Minibinder designs against a Saccharothrix HEAT repeat protein

Target, a HEAT repeat protein from Saccharothrix (possibly one domain of it): MLADIRTGDPQVANQALLELTYDDPDGDWVEPILLEHLAPKYDVRLRLLATTCLGHLARIHGKITRGTVVPTLRTLLSDPVVGGTAQDALDDIDQFAPAEPRARP

Starting minibinder: GKLESKWELEMYAEIKRVFRRAFDTGKPEEVVEFFRETLESIEDPEQIRRFLNNFALVAKQYRRRWLRRQ

The two are predicted to dock like this:
């Protein structure tokens, strides 16, 4: 699975990242993998997918490491390629893994 | 349960892509067309309900962005 992400074929790498995100019962393991693949050195399609998958993690598990993930996504908001997708992921995190639990007054 | 499947996550991602494209291009009619075409393609009542719920969720997120553009 991780070797497939490093292949050079964007379609194979994208499918592997999706499968890790969908199938990891412990979102804590895949989260740092997704964060790593946001970096500018990676193919833009993989960066976009990793950004989307962070939103998927929040939806799947109802939790995410907001202290690292949110600031990282905020640094991407001004990026012309991934910024829109980063905002979408931040909205997913707010919706599915909010800082304040659903039991709001 | 089983409706938090790969289908639901992929559909949710597609809804977001359509809204973002419509927002970026200023063409909200593309969202309306996508809604109509997608709804007509779904025959399972539970998938219809999931689509409508996810569509409304994304629309609410993008409504806030559109109002801030003002």
């Amino acid at each position: 699975m991780l070797a497939d992400i490093r292949t050079g074929d964007p379609q194979v790498a994208n499918q592997a990242l999706l499968e890790l995100t969908y199938d990891d019962p412990d979102g804590d393991w895949v989260e740092p993998i997704l964060l790593e693949h946001l970096a500018p050195k990676y193919d833009v399609r993989l960066r976009l997918l990793a950004t989307t998958c962070l939103g998927h993690l929040a939806r799947i598990h109802g939790k995410i490491t907001r202290g690292t993930v949110v600031p990282t996504l905020r640094t991407l908001l001004s990026d012309p390629v991934v910024g829109g997708t980063a905002q979408d992921a931040l909205d997913d995190i707010d919706q599915f893994a909010p800082a304040e639990p659903r039991a709001r007054p | 349960g089983k409706l938090e499947s790969k289908w639901e996550l992929e559909m949710y991602a597609e809804i977001k892509r359509v809204f973002r494209r419509a927002f970026d291009t200023g063409k909200p009619e593309e969202v309306v067309e996508f809604f109509r075409e997608t709804l007509e393609s779904i025959e399972d009542p539970e998938q219809i309900r999931r689509f409508l719920n996810n569509f409304a969720l994304v629309a609410k997120q993008y409504r806030r962005r559109w109002l801030r553009r003002q």

All structures here are predicted, and every binding outcome is computed from them rather than measured.

Design 1. Following E8D, the binder is predicted to hold the target about as tightly as the starting design. Asp8, on the binder's first helix, is shorter than glutamate but keeps the salt bridge to target Arg59. Binder Gln61 gains hydrogen bonds to target Asp92 and Gln95, with no evident net benefit. The starting design remains the current lead.

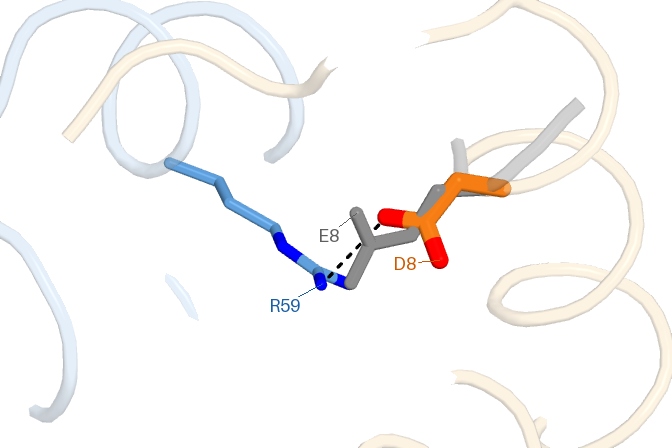
E8D beside target Arg59, with the old side chain in gray, the new one in orange and the target in blue. Only one of the repeated predictions is pictured each time, with dashes for its possible hydrogen bonds; the description keeps to bonds found in a majority of the models.

Design 2. The thing to know about K16Q is that it strengthens the predicted interaction. On the first helix, binder Lys16 lies against target Asp88 and forms a salt bridge with Asp92. Gln16 keeps the packing and hydrogen-bonds to Asp92 instead. A neutral amide may cost less to shield from water than a charged amine does. This becomes the current lead.

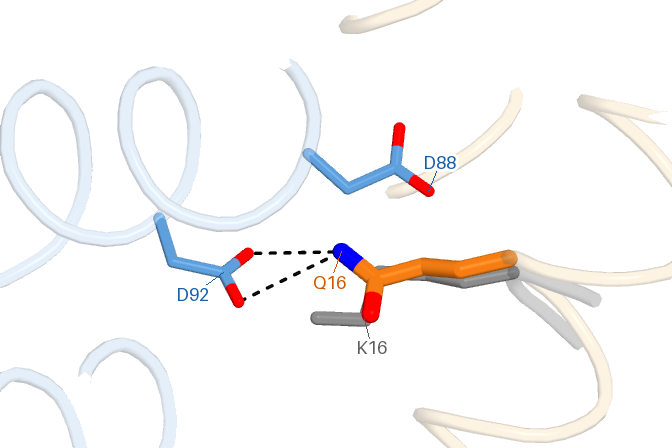
K16Q with target Asp88 and Asp92.

Design 3. Under Q16L, the computed affinity moves sharply downward, and the binder has no reliable placement on the target. Leucine cannot supply Gln16's hydrogen bond to target Asp92, and it would probably leave a nonpolar group against the carboxylates of Asp88 and Asp92. Gln16 stays.

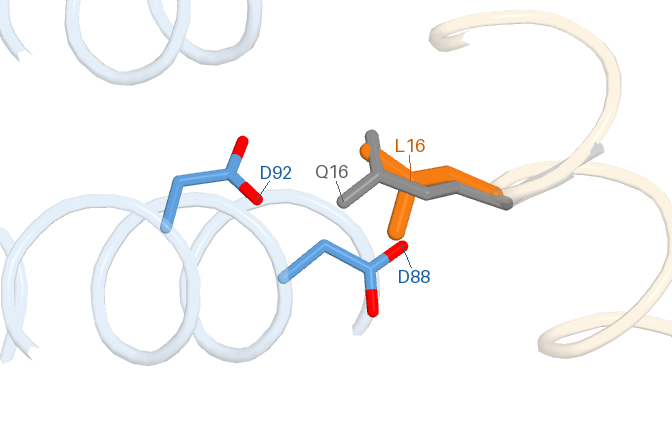
Q16L laid onto the earlier design's pose, with target Asp88 and Asp92.

Design 4. Against the target, the R65Y form is predicted to perform far worse than the current lead. Arg65, on the binder's third helix, rests on target Gln87 and forms salt bridges with Asp88 and Asp91. With tyrosine, the complex settles into no dependable arrangement, plausibly because a neutral ring cannot replace a flexible positive group at this acidic patch.

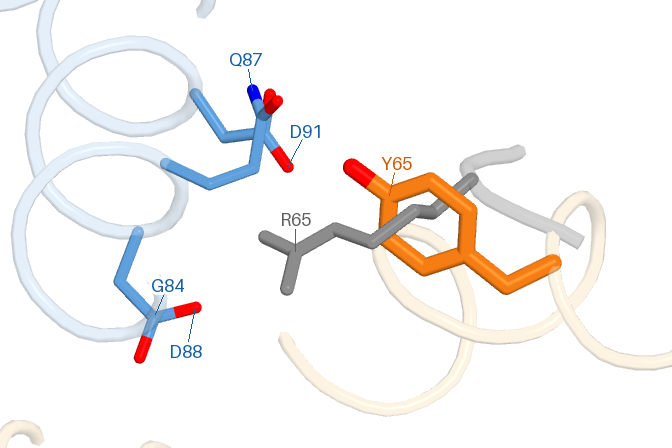
R65Y laid onto the earlier design's pose, with target Gly84, Gln87, Asp88 and Asp91.

Design 5. Following E4P, the binder is expected to bind more tightly. Glu4, in the loop before the binder's first helix, touches target Arg59 and pairs with its charge. Pro4 gives up the salt bridge but packs against both Arg59 and Ile60. The added nonpolar contact, and perhaps a stiffer loop, may outweigh that loss. E4P joins the current lead.

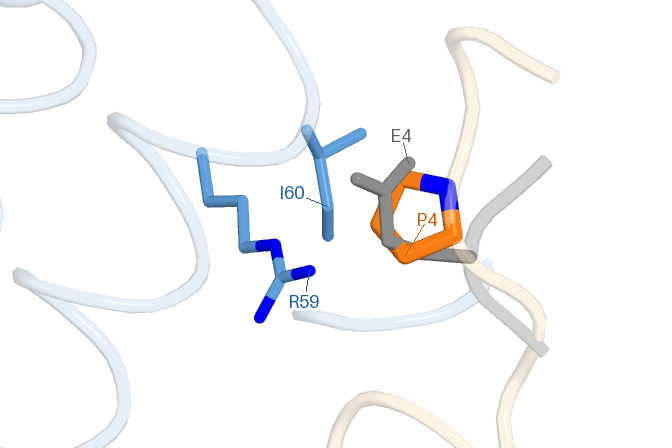
E4P with target Arg59 and Ile60.

Design 6. What K6R+Y12H does is strengthen the modelled interaction. On the binder's first helix, Arg6 keeps lysine's contact with target Tyr22 and adds a salt bridge to Asp23. His12 loses tyrosine's packing on target Asp92 and Phe96 but hydrogen-bonds to both Arg59 and Asp92, as suits a ring that can donate and accept. Binder Glu8 and Leu9 also settle against Arg59. Neither substitution can be credited alone, and both enter the current lead.

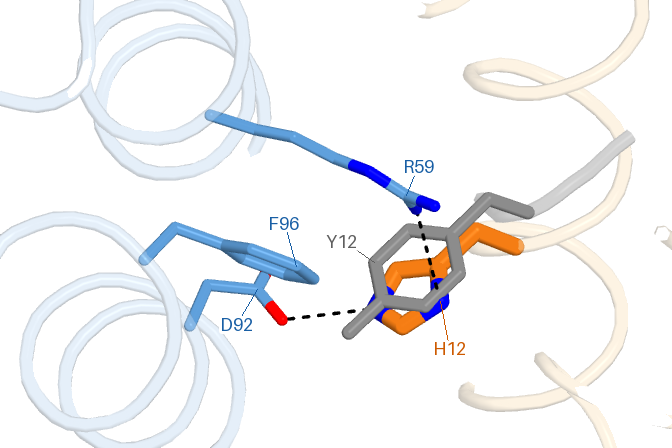
Y12H with target Arg59, Asp92 and Phe96.

Design 7. Under G1Q+E8D, predicted affinity falls steeply. Neither glycine nor glutamine at the binder's N-terminus makes a lasting contact with the target. Asp8 retains the salt bridge to target Arg59 but loses the packing that Glu8 now provides. That modest change does not fully explain so large a drop, and the pair is set aside.

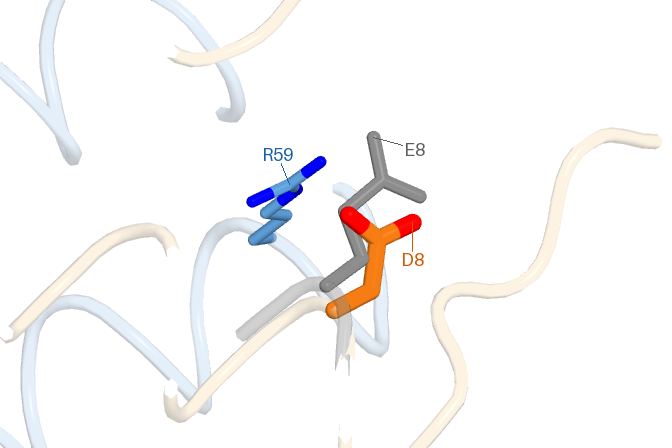
E8D with target Arg59.

Design 8. The G1Y+E8Q form fares far worse than the current lead in the prediction. Binder Tyr1 only brushes target Ile60. Gln8, lacking a negative charge, loses the salt bridge and scarcely reaches target Arg59, and binder Leu9 loses its contact there too. A loosened hold on Arg59 is a likely cause, though Tyr1 may contribute.

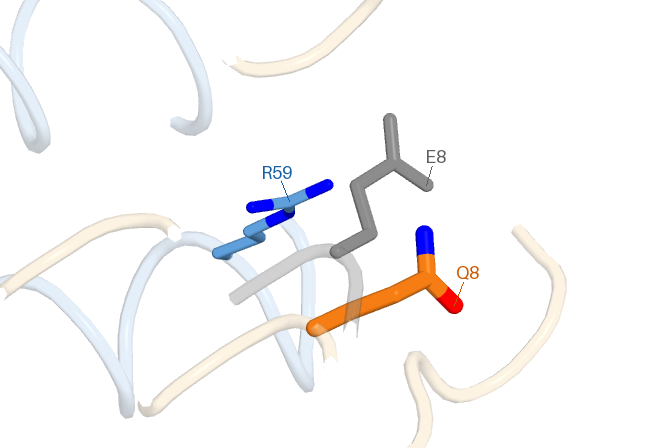
E8Q with target Arg59.

Design 9. Following E8D alone, the binder is predicted to bind less tightly than the current lead. Asp8 only grazes target Arg59, and a new hydrogen bond from binder Arg65 to the backbone of target Gln87 does not compensate. The same substitution made little difference in design 1, which suggests that glutamate's extra reach matters more once it also packs against Arg59. Glu8 stays.

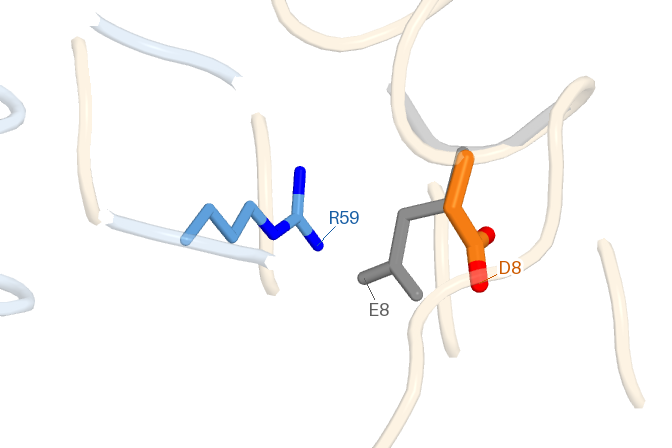
E8D beside target Arg59.

Design 10. The thing to know about K2Y+L57I+Y62K is that it strengthens the computed interaction. Binder position 2, in the opening loop, has no stable target contact before or after. On the third helix, Ile57 packs against target Gln95 and Phe96 as leucine did, while Lys62 replaces tyrosine's hydrogen bond and packing at target Asp88 with a salt bridge.

Elsewhere, binder His12 gains contact with target Phe96, Arg65 loses its bridge to target Asp88, Arg20 stops packing on target Thr85, and Arg50 comes near the like-charged target Arg59. The new charge pair may help, but no substitution is isolated. All three are carried into the current lead.

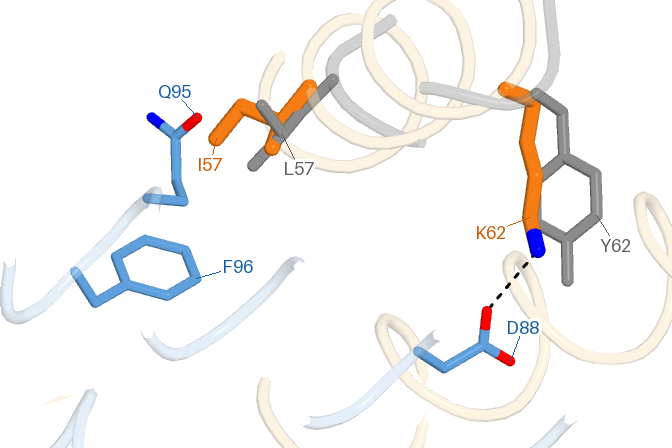
L57I and Y62K with target Asp88, Gln95 and Phe96.

Design 11. Under R6N+L9Q, the modelled affinity drops a long way. Binder Asn6 still touches target Tyr22 but loses the salt bridge to Asp23. Binder Gln9 keeps leucine's contacts with target Tyr22, His56 and Ile60, loses Arg59, and brings a polar amide into a site that probably prefers hydrocarbon. Binder Ile57 also leaves target Gln95. New hydrogen bonds from binder Glu10 and Gln61 do not offset these changes, and either substitution could be responsible.

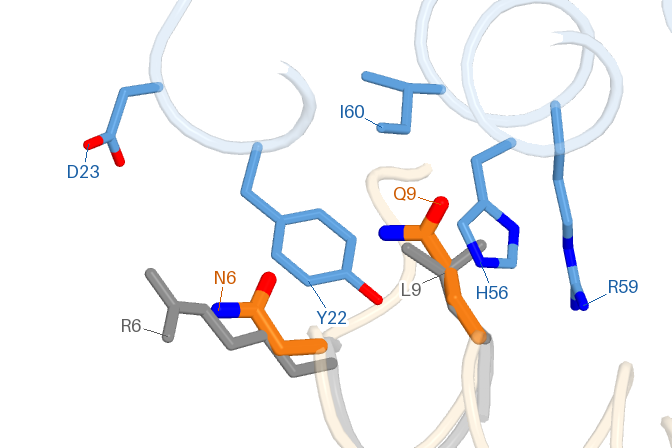
R6N and L9Q with target Tyr22, Asp23, His56, Arg59 and Ile60.

Design 12. Against the target, E10I+R20Q+R65N is predicted to do far worse than the current lead, and no credible bound arrangement emerges. In the lead, binder Glu10 hydrogen-bonds to target Tyr22. Arg20, further along the first helix, hydrogen-bonds to target Thr85 and the Gly84 backbone and pairs with Asp88, while Arg65 engages target Gln87 and Asp91. Shorter, neutral amides cannot reproduce the arginines' salt bridges, which may explain much of the loss.

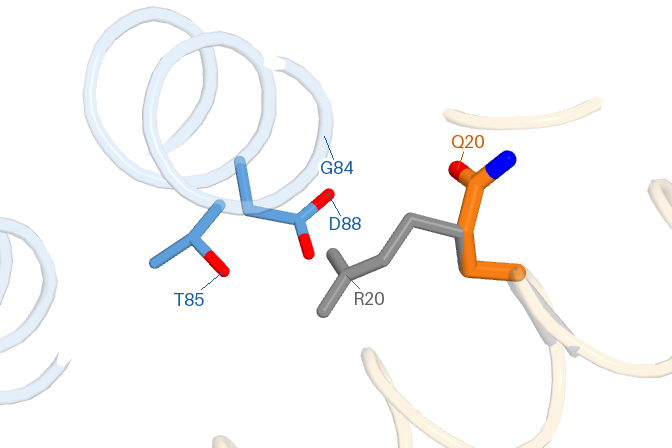
R20Q laid onto the earlier design's pose, with target Gly84, Thr85 and Asp88.

Design 13. Following P4E+R20K, the binder is expected to bind far less tightly, and its position on the target is uncertain. Glu4 reverses the gain made in design 5. Lys20 keeps the positive charge but lacks the broad guanidinium group with which arginine spans target Gly84, Thr85 and Asp88. Both substitutions may play a part.

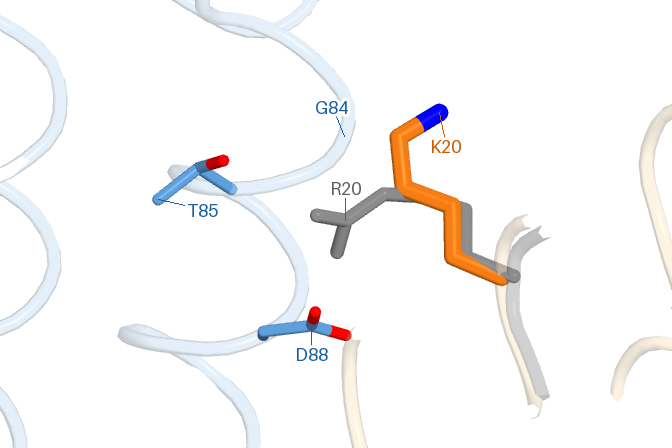
R20K laid onto the earlier design's pose, with target Gly84, Thr85 and Asp88.

Design 14. The point about R20K+R65K is that it greatly weakens the predicted interaction. The binder shifts on the target, and Lys20 keeps only a glancing contact with target Gly84. Binder Lys65 still packs on target Gln87 and pairs with Asp91 but loses the hydrogen bond to Gln87. Since both charges are preserved, arginine's reach and hydrogen bonding appear to matter at one or both positions.

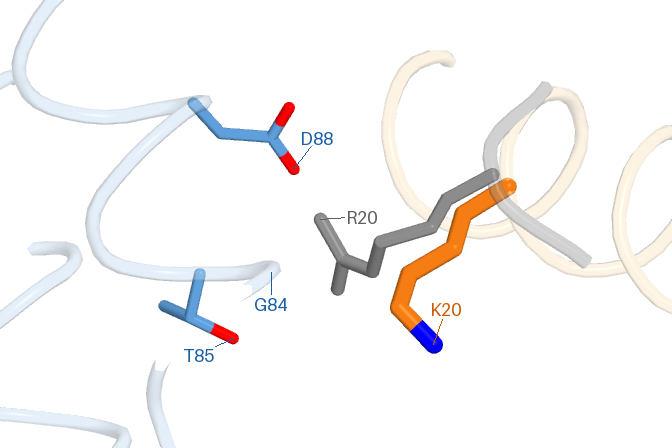
R20K with target Gly84, Thr85 and Asp88.

Design 15. Under L9F+N54S+R64K, the computed affinity moves downward. Binder Phe9 touches the same target residues as leucine. On the third helix, the shorter Ser54 loses asparagine's hydrogen bond to target Arg59, and Lys64 gives up a marginal contact with target Asp91. Binder Glu8 loses its packing on Arg59, His12 its hydrogen bond there, and Glu10 its hydrogen bond to target Tyr22. Binder His12 and Gln61 gain contacts with target Asp92, but the thinner network around Arg59 may count for more.

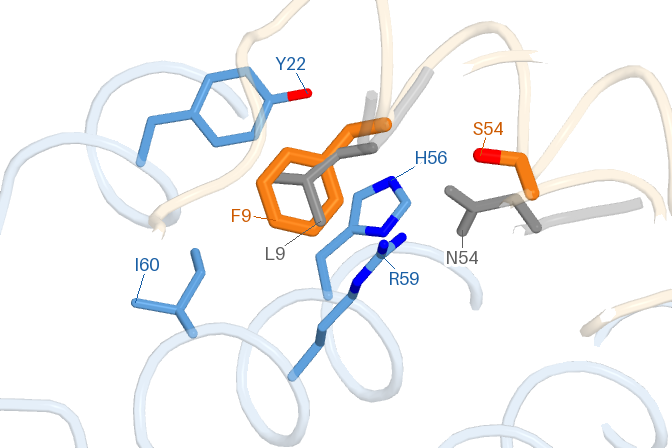
L9F and N54S with target Tyr22, His56, Arg59 and Ile60.

Design 16. The H12I+A13S+R50Y form is modelled as performing far worse than the current lead. Binder Ile12 leans on target Arg59 but loses histidine's hydrogen bonds to Arg59 and Asp92 and its contact with Phe96. Binder Ser13, like alanine, only skims target Thr52 and His56. Tyr50 removes the binder's like charge beside Arg59, yet binder Glu8 and Pro4 both lose hold of that residue, with Pro4 moving onto target Ile60. The lost polar links plausibly outweigh any relief from repulsion.

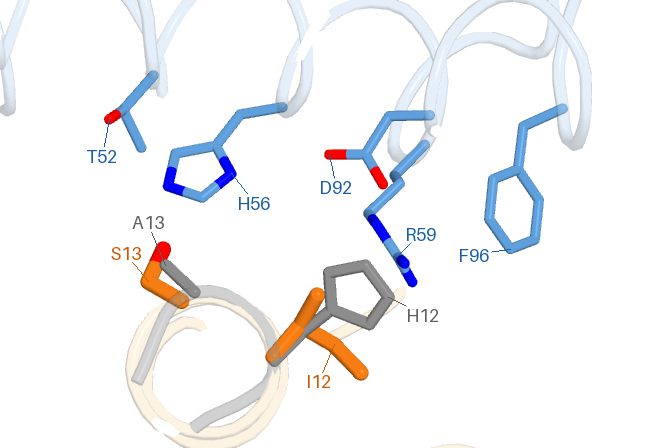
H12I and A13S with target Thr52, His56, Arg59, Asp92 and Phe96.

Design 17. Following L9M+R20S, the binder is predicted to bind less tightly. Binder Met9 preserves leucine's packing partners, whereas the small Ser20 loses arginine's network and hardly reaches target Asp88. Binder Glu10 also loses its hydrogen bond to target Tyr22. The contacts point toward position 20, although methionine is not tested alone.

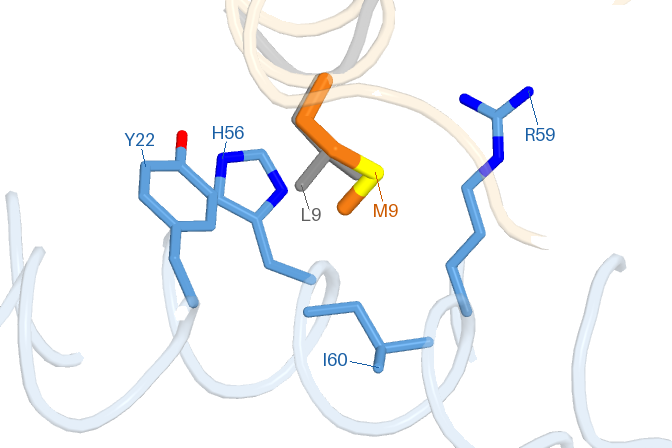
L9M with target Tyr22, His56, Arg59 and Ile60.

Design 18. The thing to know about L3V+E10I is that it leaves the predicted interaction about the same. Val3, in the binder's opening loop, brushes target Ile60 as leucine does. Binder Ile10 trades glutamate's contacts with target Tyr22 for nonpolar packing on Leu18, and binder Glu8 loses its packing on target Arg59. This tolerance suggests that the arginine substitutions mattered more than E10I in design 12. The current lead is unchanged.

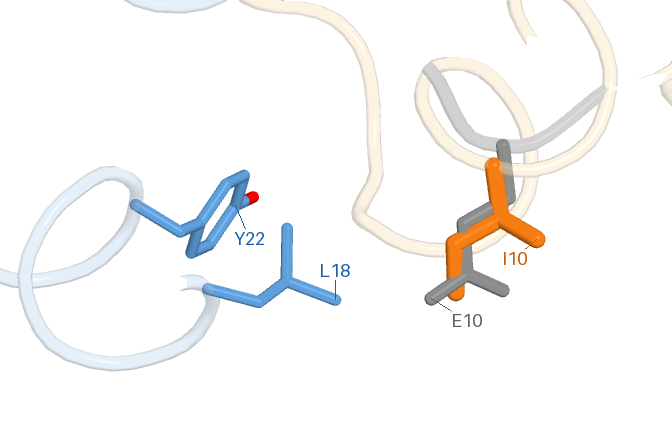
E10I with target Leu18 and Tyr22.

Design 19. Under Q16K, the modelled affinity moves far downward. Binder Lys16 packs on target Asp88, hydrogen-bonds to its backbone and restores the salt bridge to Asp92, so the contacts do not explain the drop. The direction agrees with design 2, and crowding of positive charge with binder Arg20 and Lys62 is one possible reason for its size. Gln16 stays.

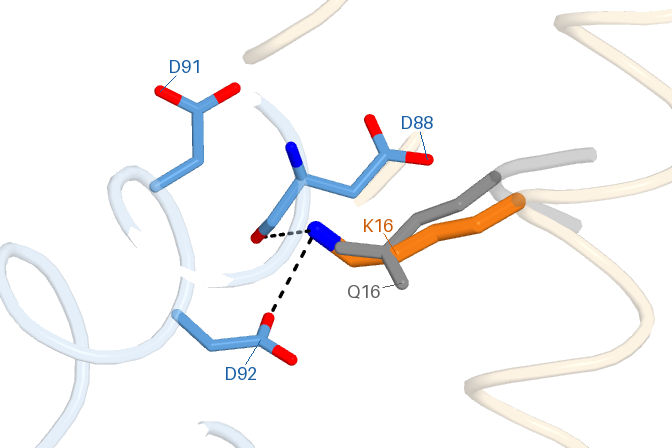
Q16K with target Asp88, Asp91 and Asp92.

The best overall is design 10, which carries K2Y+E4P+K6R+Y12H+K16Q+L57I+Y62K. It is predicted to bind far better than the starting design, with a confidently modelled interface.

Final sequence: GYLPSRWELEMHAEIQRVFRRAFDTGKPEEVVEFFRETLESIEDPEQIRRFLNNFAIVAKQKRRRWLRRQ

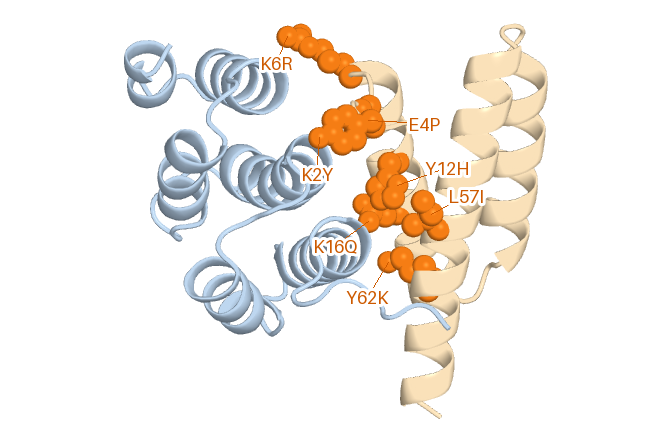
The final complex, with the target in pale blue, the binder in pale orange and the side chains that differ from the start as orange spheres.

The predictions favor a binder that surrounds target Arg59, using proline at binder position 4, glutamate at 8, and hydrogen-bonding side chains such as His12 and Asn54. Nearby, they favor nonpolar Leu9 against target Tyr22, His56 and Ile60, and Arg6 reaching target Asp23. An aliphatic residue at binder position 57 covers target Gln95 and Phe96.

Along the target's acidic stretch of Asp88, Asp91 and Asp92, the predictions favor arginine at binder positions 20 and 65, lysine at 62, and neutral, polar glutamine at 16. Support is most direct for positions 4, 8, 16 and 65, each of which is varied alone. The other preferences rest on combined substitutions and contacts, and positions 3 and 10 appear tolerant.

The predictions disfavor shortening or neutralizing binder Glu8, placing leucine or lysine at 16, placing tyrosine at 65, and combinations that strip polar contacts from target Arg59 or replace binder Arg20, even with lysine.